Designing a minibinder against a Pontibacter CYTH domain-containing protein

The starting design is a 63-residue minibinder, modelled with a loop, a strand and a helix lying against a CYTH domain-containing protein from Pontibacter. All structures here are computed, and every change in binding is a prediction rather than a measurement.

Target: MSRFLERESRVKQTKLYILENTSASLLNNKKWHRILGKLLNEGQSFKIKLLLSDRILTCDFIREIEVTSALFDETGNFIEYLESEFITLNRTEEMIGFLNELNINYLESSSQIIIMGYLK

Starting design: MEFLRDFKVDKNSPQRVQIFLYLIEVFGKYDGLSEEDIAEAQRLFVESVEAAKERGDESVSFN

Co-folded model of the target and the binder:
Amino acid sequence: MSRFLERESRVKQTKLYILENTSASLLNNKKWHRILGKLLNEGQSFKIKLLLSDRILTCDFIREIEVTSALFDETGNFIEYLESEFITLNRTEEMIGFLNELNINYLESSSQIIIMGYLK
Amino acid sequence: MEFLRDFKVDKNSPQRVQIFLYLIEVFGKYDGLSEEDIAEAQRLFVESVEAAKERGDESVSFN
């Protein structure tokens, strides 16, 4: 199957999953773009849980952002923003200030932040 | 589940408590815990929330 057809299939499958299995979207593509753009600019690593996977993936850095709705990780894996169930990243006061300014909800510890994309 | 251990959860936010219960499930599955072990971890978290409410604390840690 071509990469184009695989991408379309994954997006369609993800949209069906969202409709059936989540009660709310907590972030739109605009807010994801603001968060992920900041991570790109800083070269900051994070972990990401995709909706259709039981795995939590480590992204050492974002290689590039495609349009305003997707990213390439450091190894060339393509991830649509809508696939992102949540991310985790190291806590910095700079990131906390950024999230508060954007009125984005998060969970925090002394060292980590979790940003949820969906509510189940 | 070491990742979750020092997260603070506002005990007075039912949504955040619910989110954290779900996160225990996700990280438990990722770490290869059984359904029984995950359920026990969730039970202990709820117990910690209830204890924190009795003490008047604003938040709890998963332990």
């Amino acid at each position: 199957m071509s990469r184009f057809l695989e991408r379309e299939s994954r997006v369609k499958q993800t949209k069906l999953y969202i409709l059936e299995n989540t009660s709310a979207s907590l972030l739109n593509n605009k807010k994801w773009h603001r968060i992920l753009g900041k991570l790109l600019n800083e070269g900051q690593s994070f972990k990401i849980k995709l909706l259709l996977s039981d795995r939590i993936l480590t992204c050492d850095f974002i290689r590039e952002i495609e349009v305003t709705s997707a990213l390439f990780d450091e190894t060339g894996n393509f991830i649509e923003y809508l696939e992102s169930e949540f991310i985790t990243l190291n806590r910095t006061e700079e990131m906390i200030g950024f999230l508060n300014e954007l009125n984005i909800n998060y969970l925090e510890s002394s060292s980590q932040i979790i940003i949820m994309g969906y509510l189940k | 589940m070491e990742f979750l251990r020092d997260f603070k959860v506002d005990k007075n936010s039912p949504q955040r408590v619910q989110i954290f219960l779900y996160l225990i499930e996700v990280f438990g599955k990722y770490d290869g815990l059984s359904e029984e072990d995950i359920a026990e971890a969730q039970r202990l978290f709820v117990e910690s929330v209830e204890a924190a409410k009795e003490r008047g604390d604003e938040s709890v840690s998963f332990n």

The binder's loop residue F3 rests on target T88, Q112 and I114. In its first strand, F7 covers target L107, E108, S109, Q112 and I114, while K8 pairs backbones with target E108. Its first helix runs from Q15, beside target L119, to Y30, beside target R55 and I56. Substitutions are made in the binder, and each design is compared with the template, the best so far.

Problem: What does F7T/Y22K do to the starting design?

Solution: It is predicted to be severely damaging. Threonine has far less surface than F7 to cover target L107 and I114, and lysine replaces a tyrosine that hydrogen-bonds to target E85 and K120. No reliable placement emerges, and either substitution could be responsible.

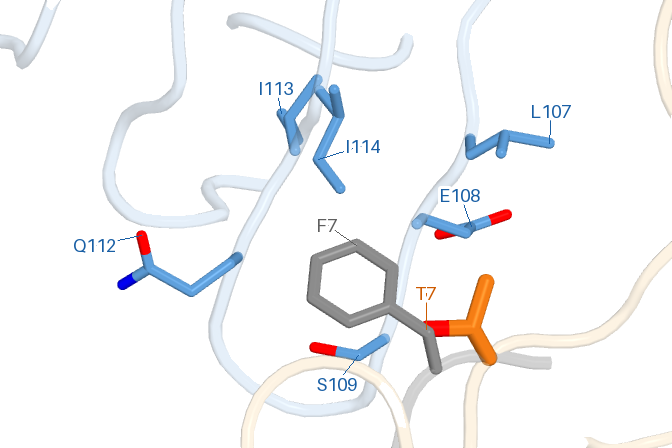
F7T near target L107, Q112 and I114, with the old side chain gray, the new orange and target residues blue. The close-ups each come from a single predicted structure, whose polar contacts are dashed; the text follows the consensus of the predictions, so the two can differ.

Problem: How does Y22K/L23F fare?

Solution: The prediction is again very damaging, with the binder's position uncertain. Lysine might suit target E85 but repel target K120, while phenylalanine may crowd the space L23 fills against target F86, I114 and M116.

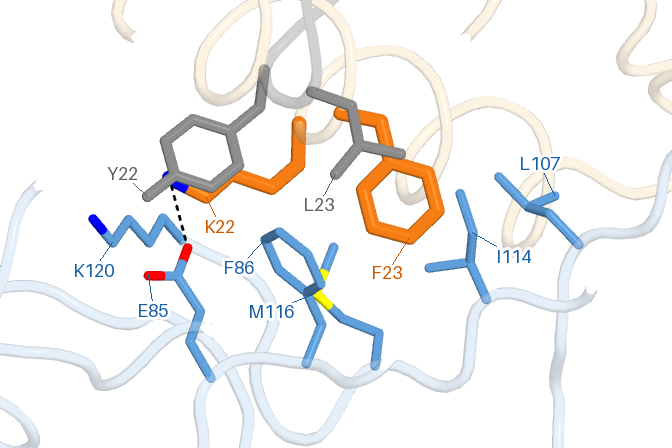
Y22K/L23F with target E85, F86, I114, M116 and K120.

Problem: What follows from F3L/Q15M?

Solution: Heavy damage is predicted, and no dependable pose remains. Leucine stays hydrophobic but lacks the flat face F3 presents to target T88, Q112 and I114. Methionine's effect beside target L119 cannot be separated from that loss.

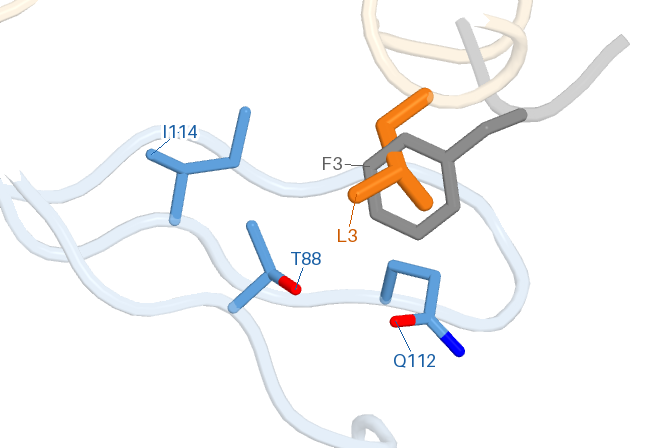
F3L with target T88, Q112 and I114.

Problem: And F7R/F20Y?

Solution: This too is predicted to be highly damaging, leaving the docking unresolved. Arginine brings charge to the partly hydrophobic patch under F7. That seems the likelier cause, since binder F20 only grazes target L107.

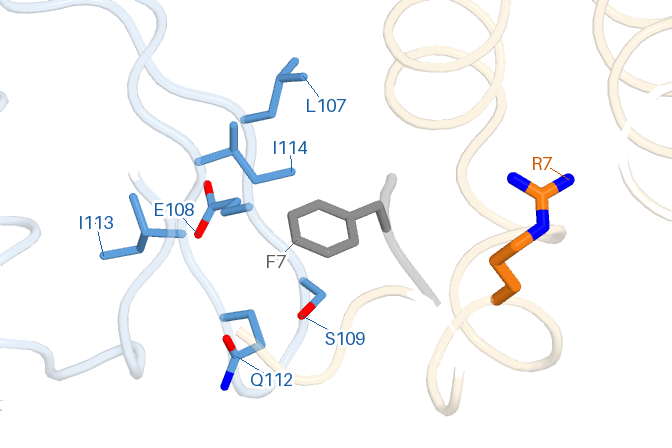
F7R, overlaid on the template's pose, with target L107, Q112 and I114.

Problem: What is the effect of Q15V/I19S?

Solution: The pair is predicted to be strongly advantageous and becomes the template. Both helix positions give up target L119: valine meets target L26, and serine keeps target M116. Binder V9 now reaches target L107, and binder R16 hydrogen-bonds to target N105, although binder V26 leaves target K49. Smaller side chains may let the helix settle better, but neither can be credited alone.

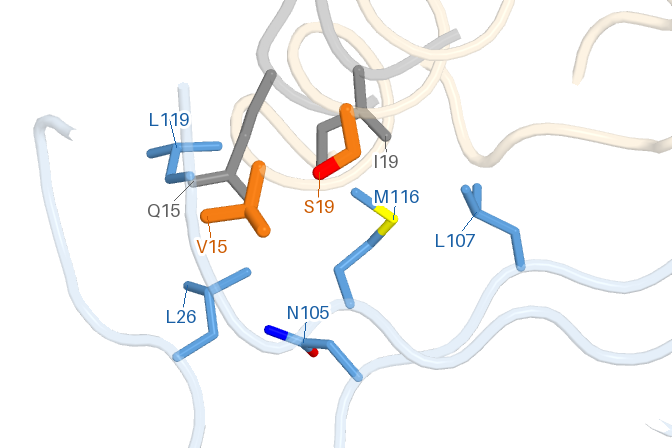
Q15V/I19S with target L26, M116 and L119.

Problem: How does this template respond to F7S/V26G?

Solution: The result is predicted to be very damaging, without a trustworthy pose. Serine removes the ring at position 7, while glycine removes the helix side chain touching target F86 and may loosen the helix itself.

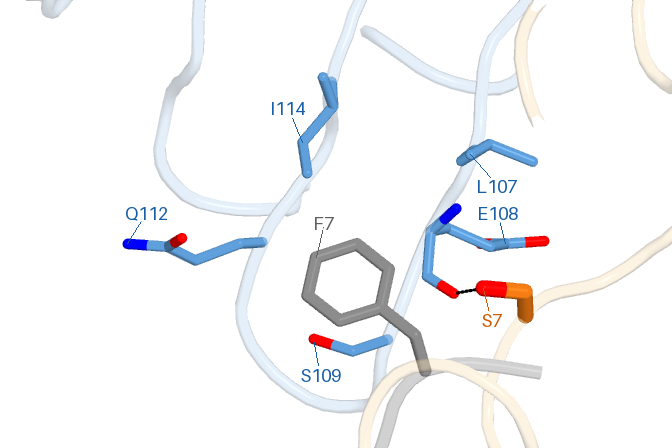
F7S with target L107, Q112 and I114.

Problem: What happens with R16I/F27Y?

Solution: It is predicted to be tolerated, with no gain, so the template stands. Isoleucine loses R16's hydrogen bonds to target N105 and the Y106 backbone but still touches target L107, which binder F20 and L23 now reach as V9 withdraws. Tyrosine retains F27's contacts with target I56 and F86. Hydrophobic contact may offset the lost bonds.

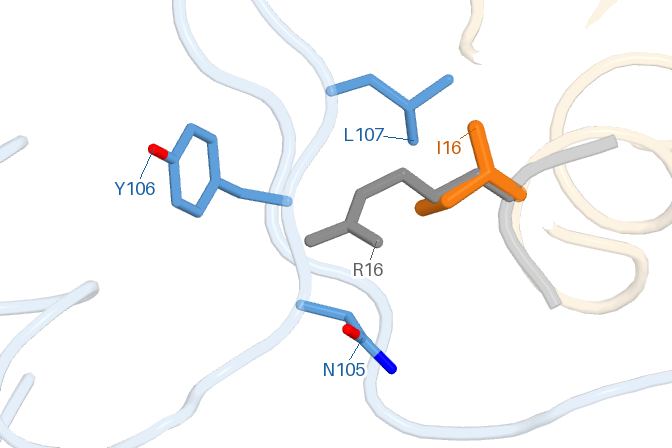
R16I with target N105, Y106 and L107.

Problem: Where does V9K/F27L lead?

Solution: It is predicted to be severely damaging, and the binder finds no clear seat. Lysine puts charge where V9 meets the nonpolar target L107, and leucine removes the ring against target I56 and F86. Either could be costly.

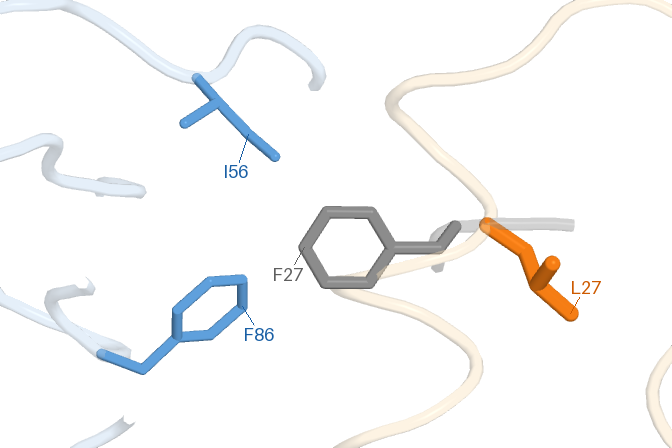
F27L, overlaid on the template's pose, with target I56 and F86.

Problem: What about F3R/L4V?

Solution: The predicted effect is strongly damaging. Arginine fails to hold target T88, Q112 and I114 as F3 does, and valine loses L4's faint touch on target I114. Contacts shift elsewhere too, with binder F7 leaving target Q112. The ring may help anchor this end of the binder.

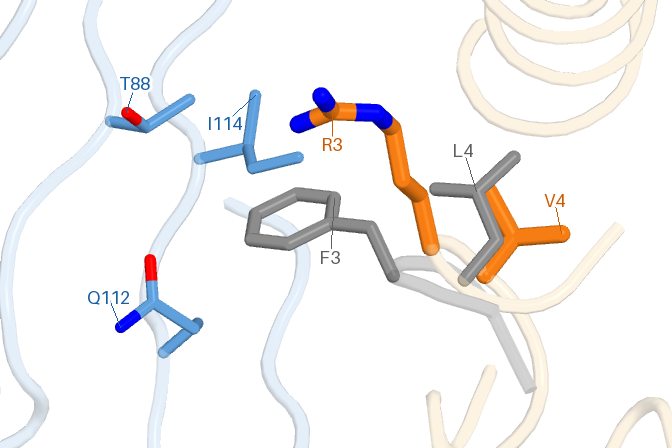
F3R/L4V with target T88, Q112 and I114.

Problem: How does D6E/R16A compare?

Solution: It is predicted to be damaging, though less drastically. The longer acid in the binder's strand moves its hydrogen bond from target S110 to S111. Alanine gives up R16's bonds and hardly reaches target L107, so unlike isoleucine it may offer too little in return. Binder Y22 also loses its bond to target K120.

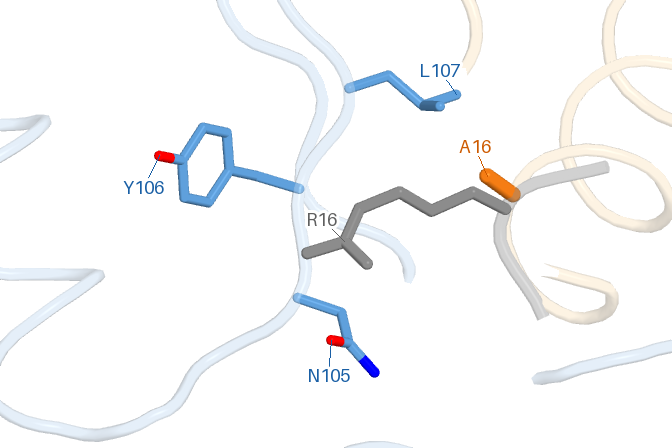
R16A with target N105, Y106 and L107.

Problem: What comes of R16Q/S19L?

Solution: The model predicts a very damaging change. Glutamine keeps target L107 but loses R16's hydrogen bonds. Leucine touches more than serine does, adding target L26 and L119 to M116, yet binder V15 loses target L26 and binder Y22 its bond to target K120. Bulk at position 19 may displace the helix.

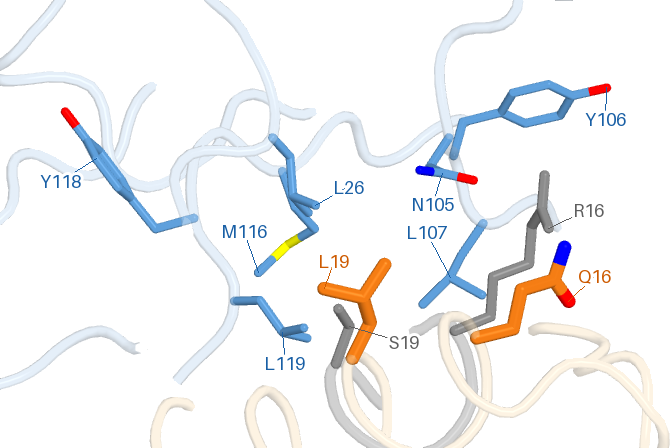
R16Q/S19L with target L26, N105, L107, M116 and L119.

Problem: How does V9H/L23A perform?

Solution: It is predicted to be highly damaging and yields no credible pose. Histidine brings a polar ring to target L107, while alanine probably leaves a gap against target F86, I114 and M116.

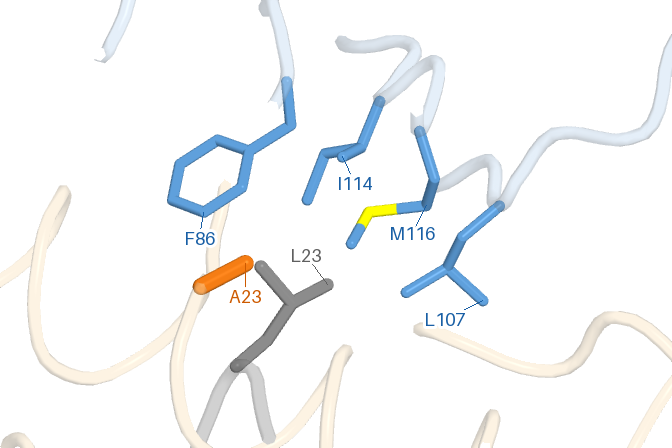
L23A with target F86, I114 and M116.

Problem: What does Q18R/S61T change?

Solution: This design is predicted to be advantageous and becomes the template. Arginine keeps Q18's contact with target L119, and its longer reach adds hydrogen bonds to target S23 and the K120 backbone. Binder F20 also settles against target L107. Position 61, in the binder's second strand, has no lasting target contact before or after, so arginine is the likelier contributor.

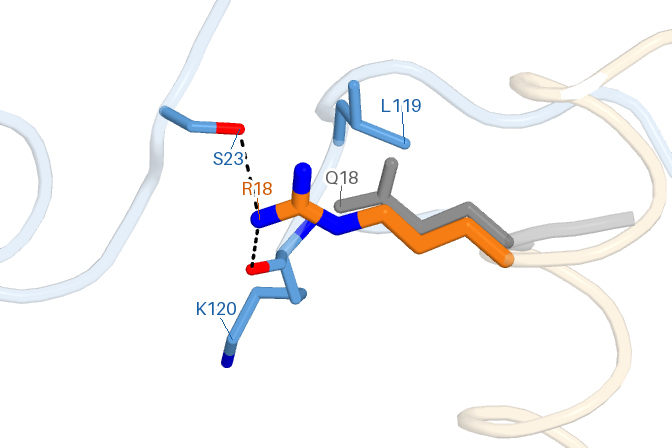
Q18R with target S23, L119 and K120.

Problem: What is the result of L4F/R16K?

Solution: It is predicted to be damaging. Phenylalanine, like L4, only brushes target I114. Lysine preserves the charge and still lies against target N105 and L107, but lacks R16's hydrogen bonds, and binder F20 leaves target L107. Since isoleucine also lacks those bonds, their loss does not fully explain this result.

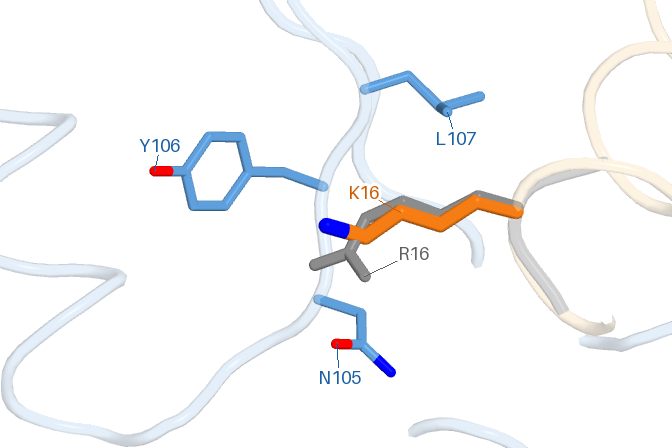
R16K with target N105, Y106 and L107.

Problem: What about R16Q/E54A?

Solution: The pair is predicted to be tolerated, and the template is unchanged. Glutamine again keeps target L107 without R16's bonds, while position 54, in the binder's second helix, stays off the interface. This points to S19L as the main problem in R16Q/S19L, although the templates differ.

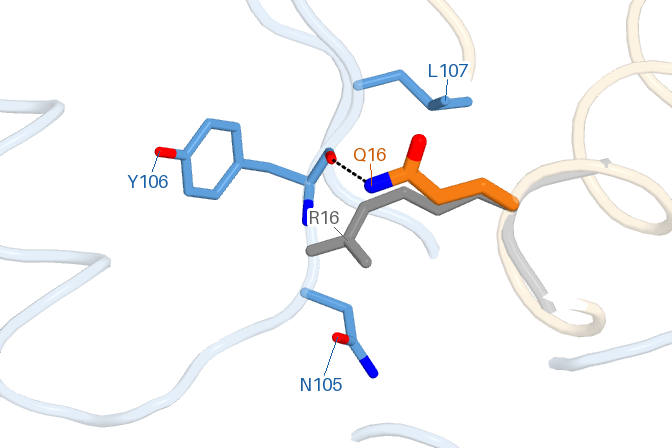
R16Q with target N105, Y106 and L107.

Problem: How does F3Y/R16H turn out?

Solution: The prediction is neutral, so the template stays. Tyrosine preserves F3's contacts and adds a hydrogen bond to target Q112. Histidine keeps target L107 and the bond to the target Y106 backbone but loses target N105. Gains and losses may cancel.

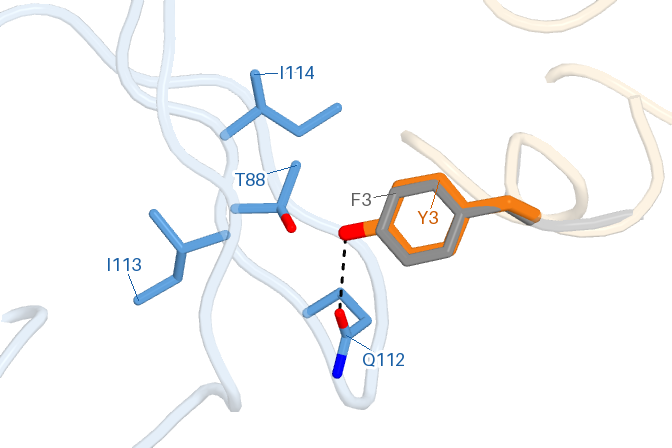
F3Y with target T88, Q112 and I114.

Problem: What does R18E/Y30W do?

Solution: It is predicted to be severely damaging. Glutamate loses R18's bonds to target S23 and the K120 backbone and scarcely meets target L119; unlike arginine, it cannot donate a hydrogen bond to a carbonyl. Tryptophan, further along the helix, trades Y30's contact with target I56 for R55 and may share the blame.

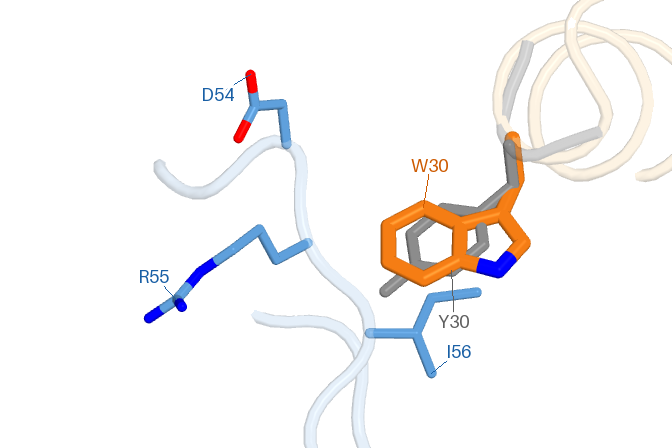
Y30W with target D54, R55 and I56.

The best design overall carries Q15V/I19S/Q18R/S61T and is predicted to bind far better than the start, with a confidently modelled interface.

Final design: MEFLRDFKVDKNSPVRVRSFLYLIEVFGKYDGLSEEDIAEAQRLFVESVEAAKERGDESVTFN

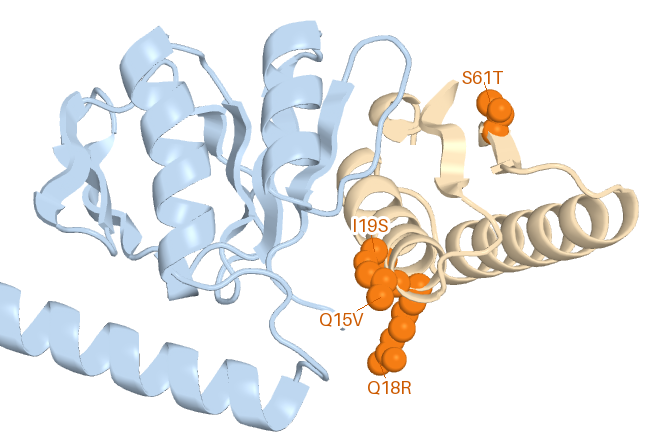
The final complex, with the target pale blue, the binder pale orange and side chains that differ from the start as orange spheres.

The predictions favor a binder that lays aromatic and hydrophobic side chains across the target's strands, with backbone pairing between binder K8 and target E108. They favor phenylalanine or tyrosine at binder position 3, over target T88, Q112 and I114, and at 27, against target I56 and F86. They also favor keeping binder F7 and V9 by target L107, Y22 by target E85 and K120, L23 and V26 by target F86, and Y30 by target I56.

Earlier in the helix, the favored combination is a compact valine at 15, a small serine at 19 and an arginine at 18 reaching target S23 and the K120 backbone. Position 16 is more permissive: arginine, isoleucine, glutamine and histidine all appear in designs that hold their ground, and all touch target L107.

The predictions argue against losing the rings at binder positions 3, 7, 22 and 27, resizing L23, making position 9 polar, enlarging position 19 or placing an acid at 18. Because every substitution was tested with a partner, these preferences remain inferences.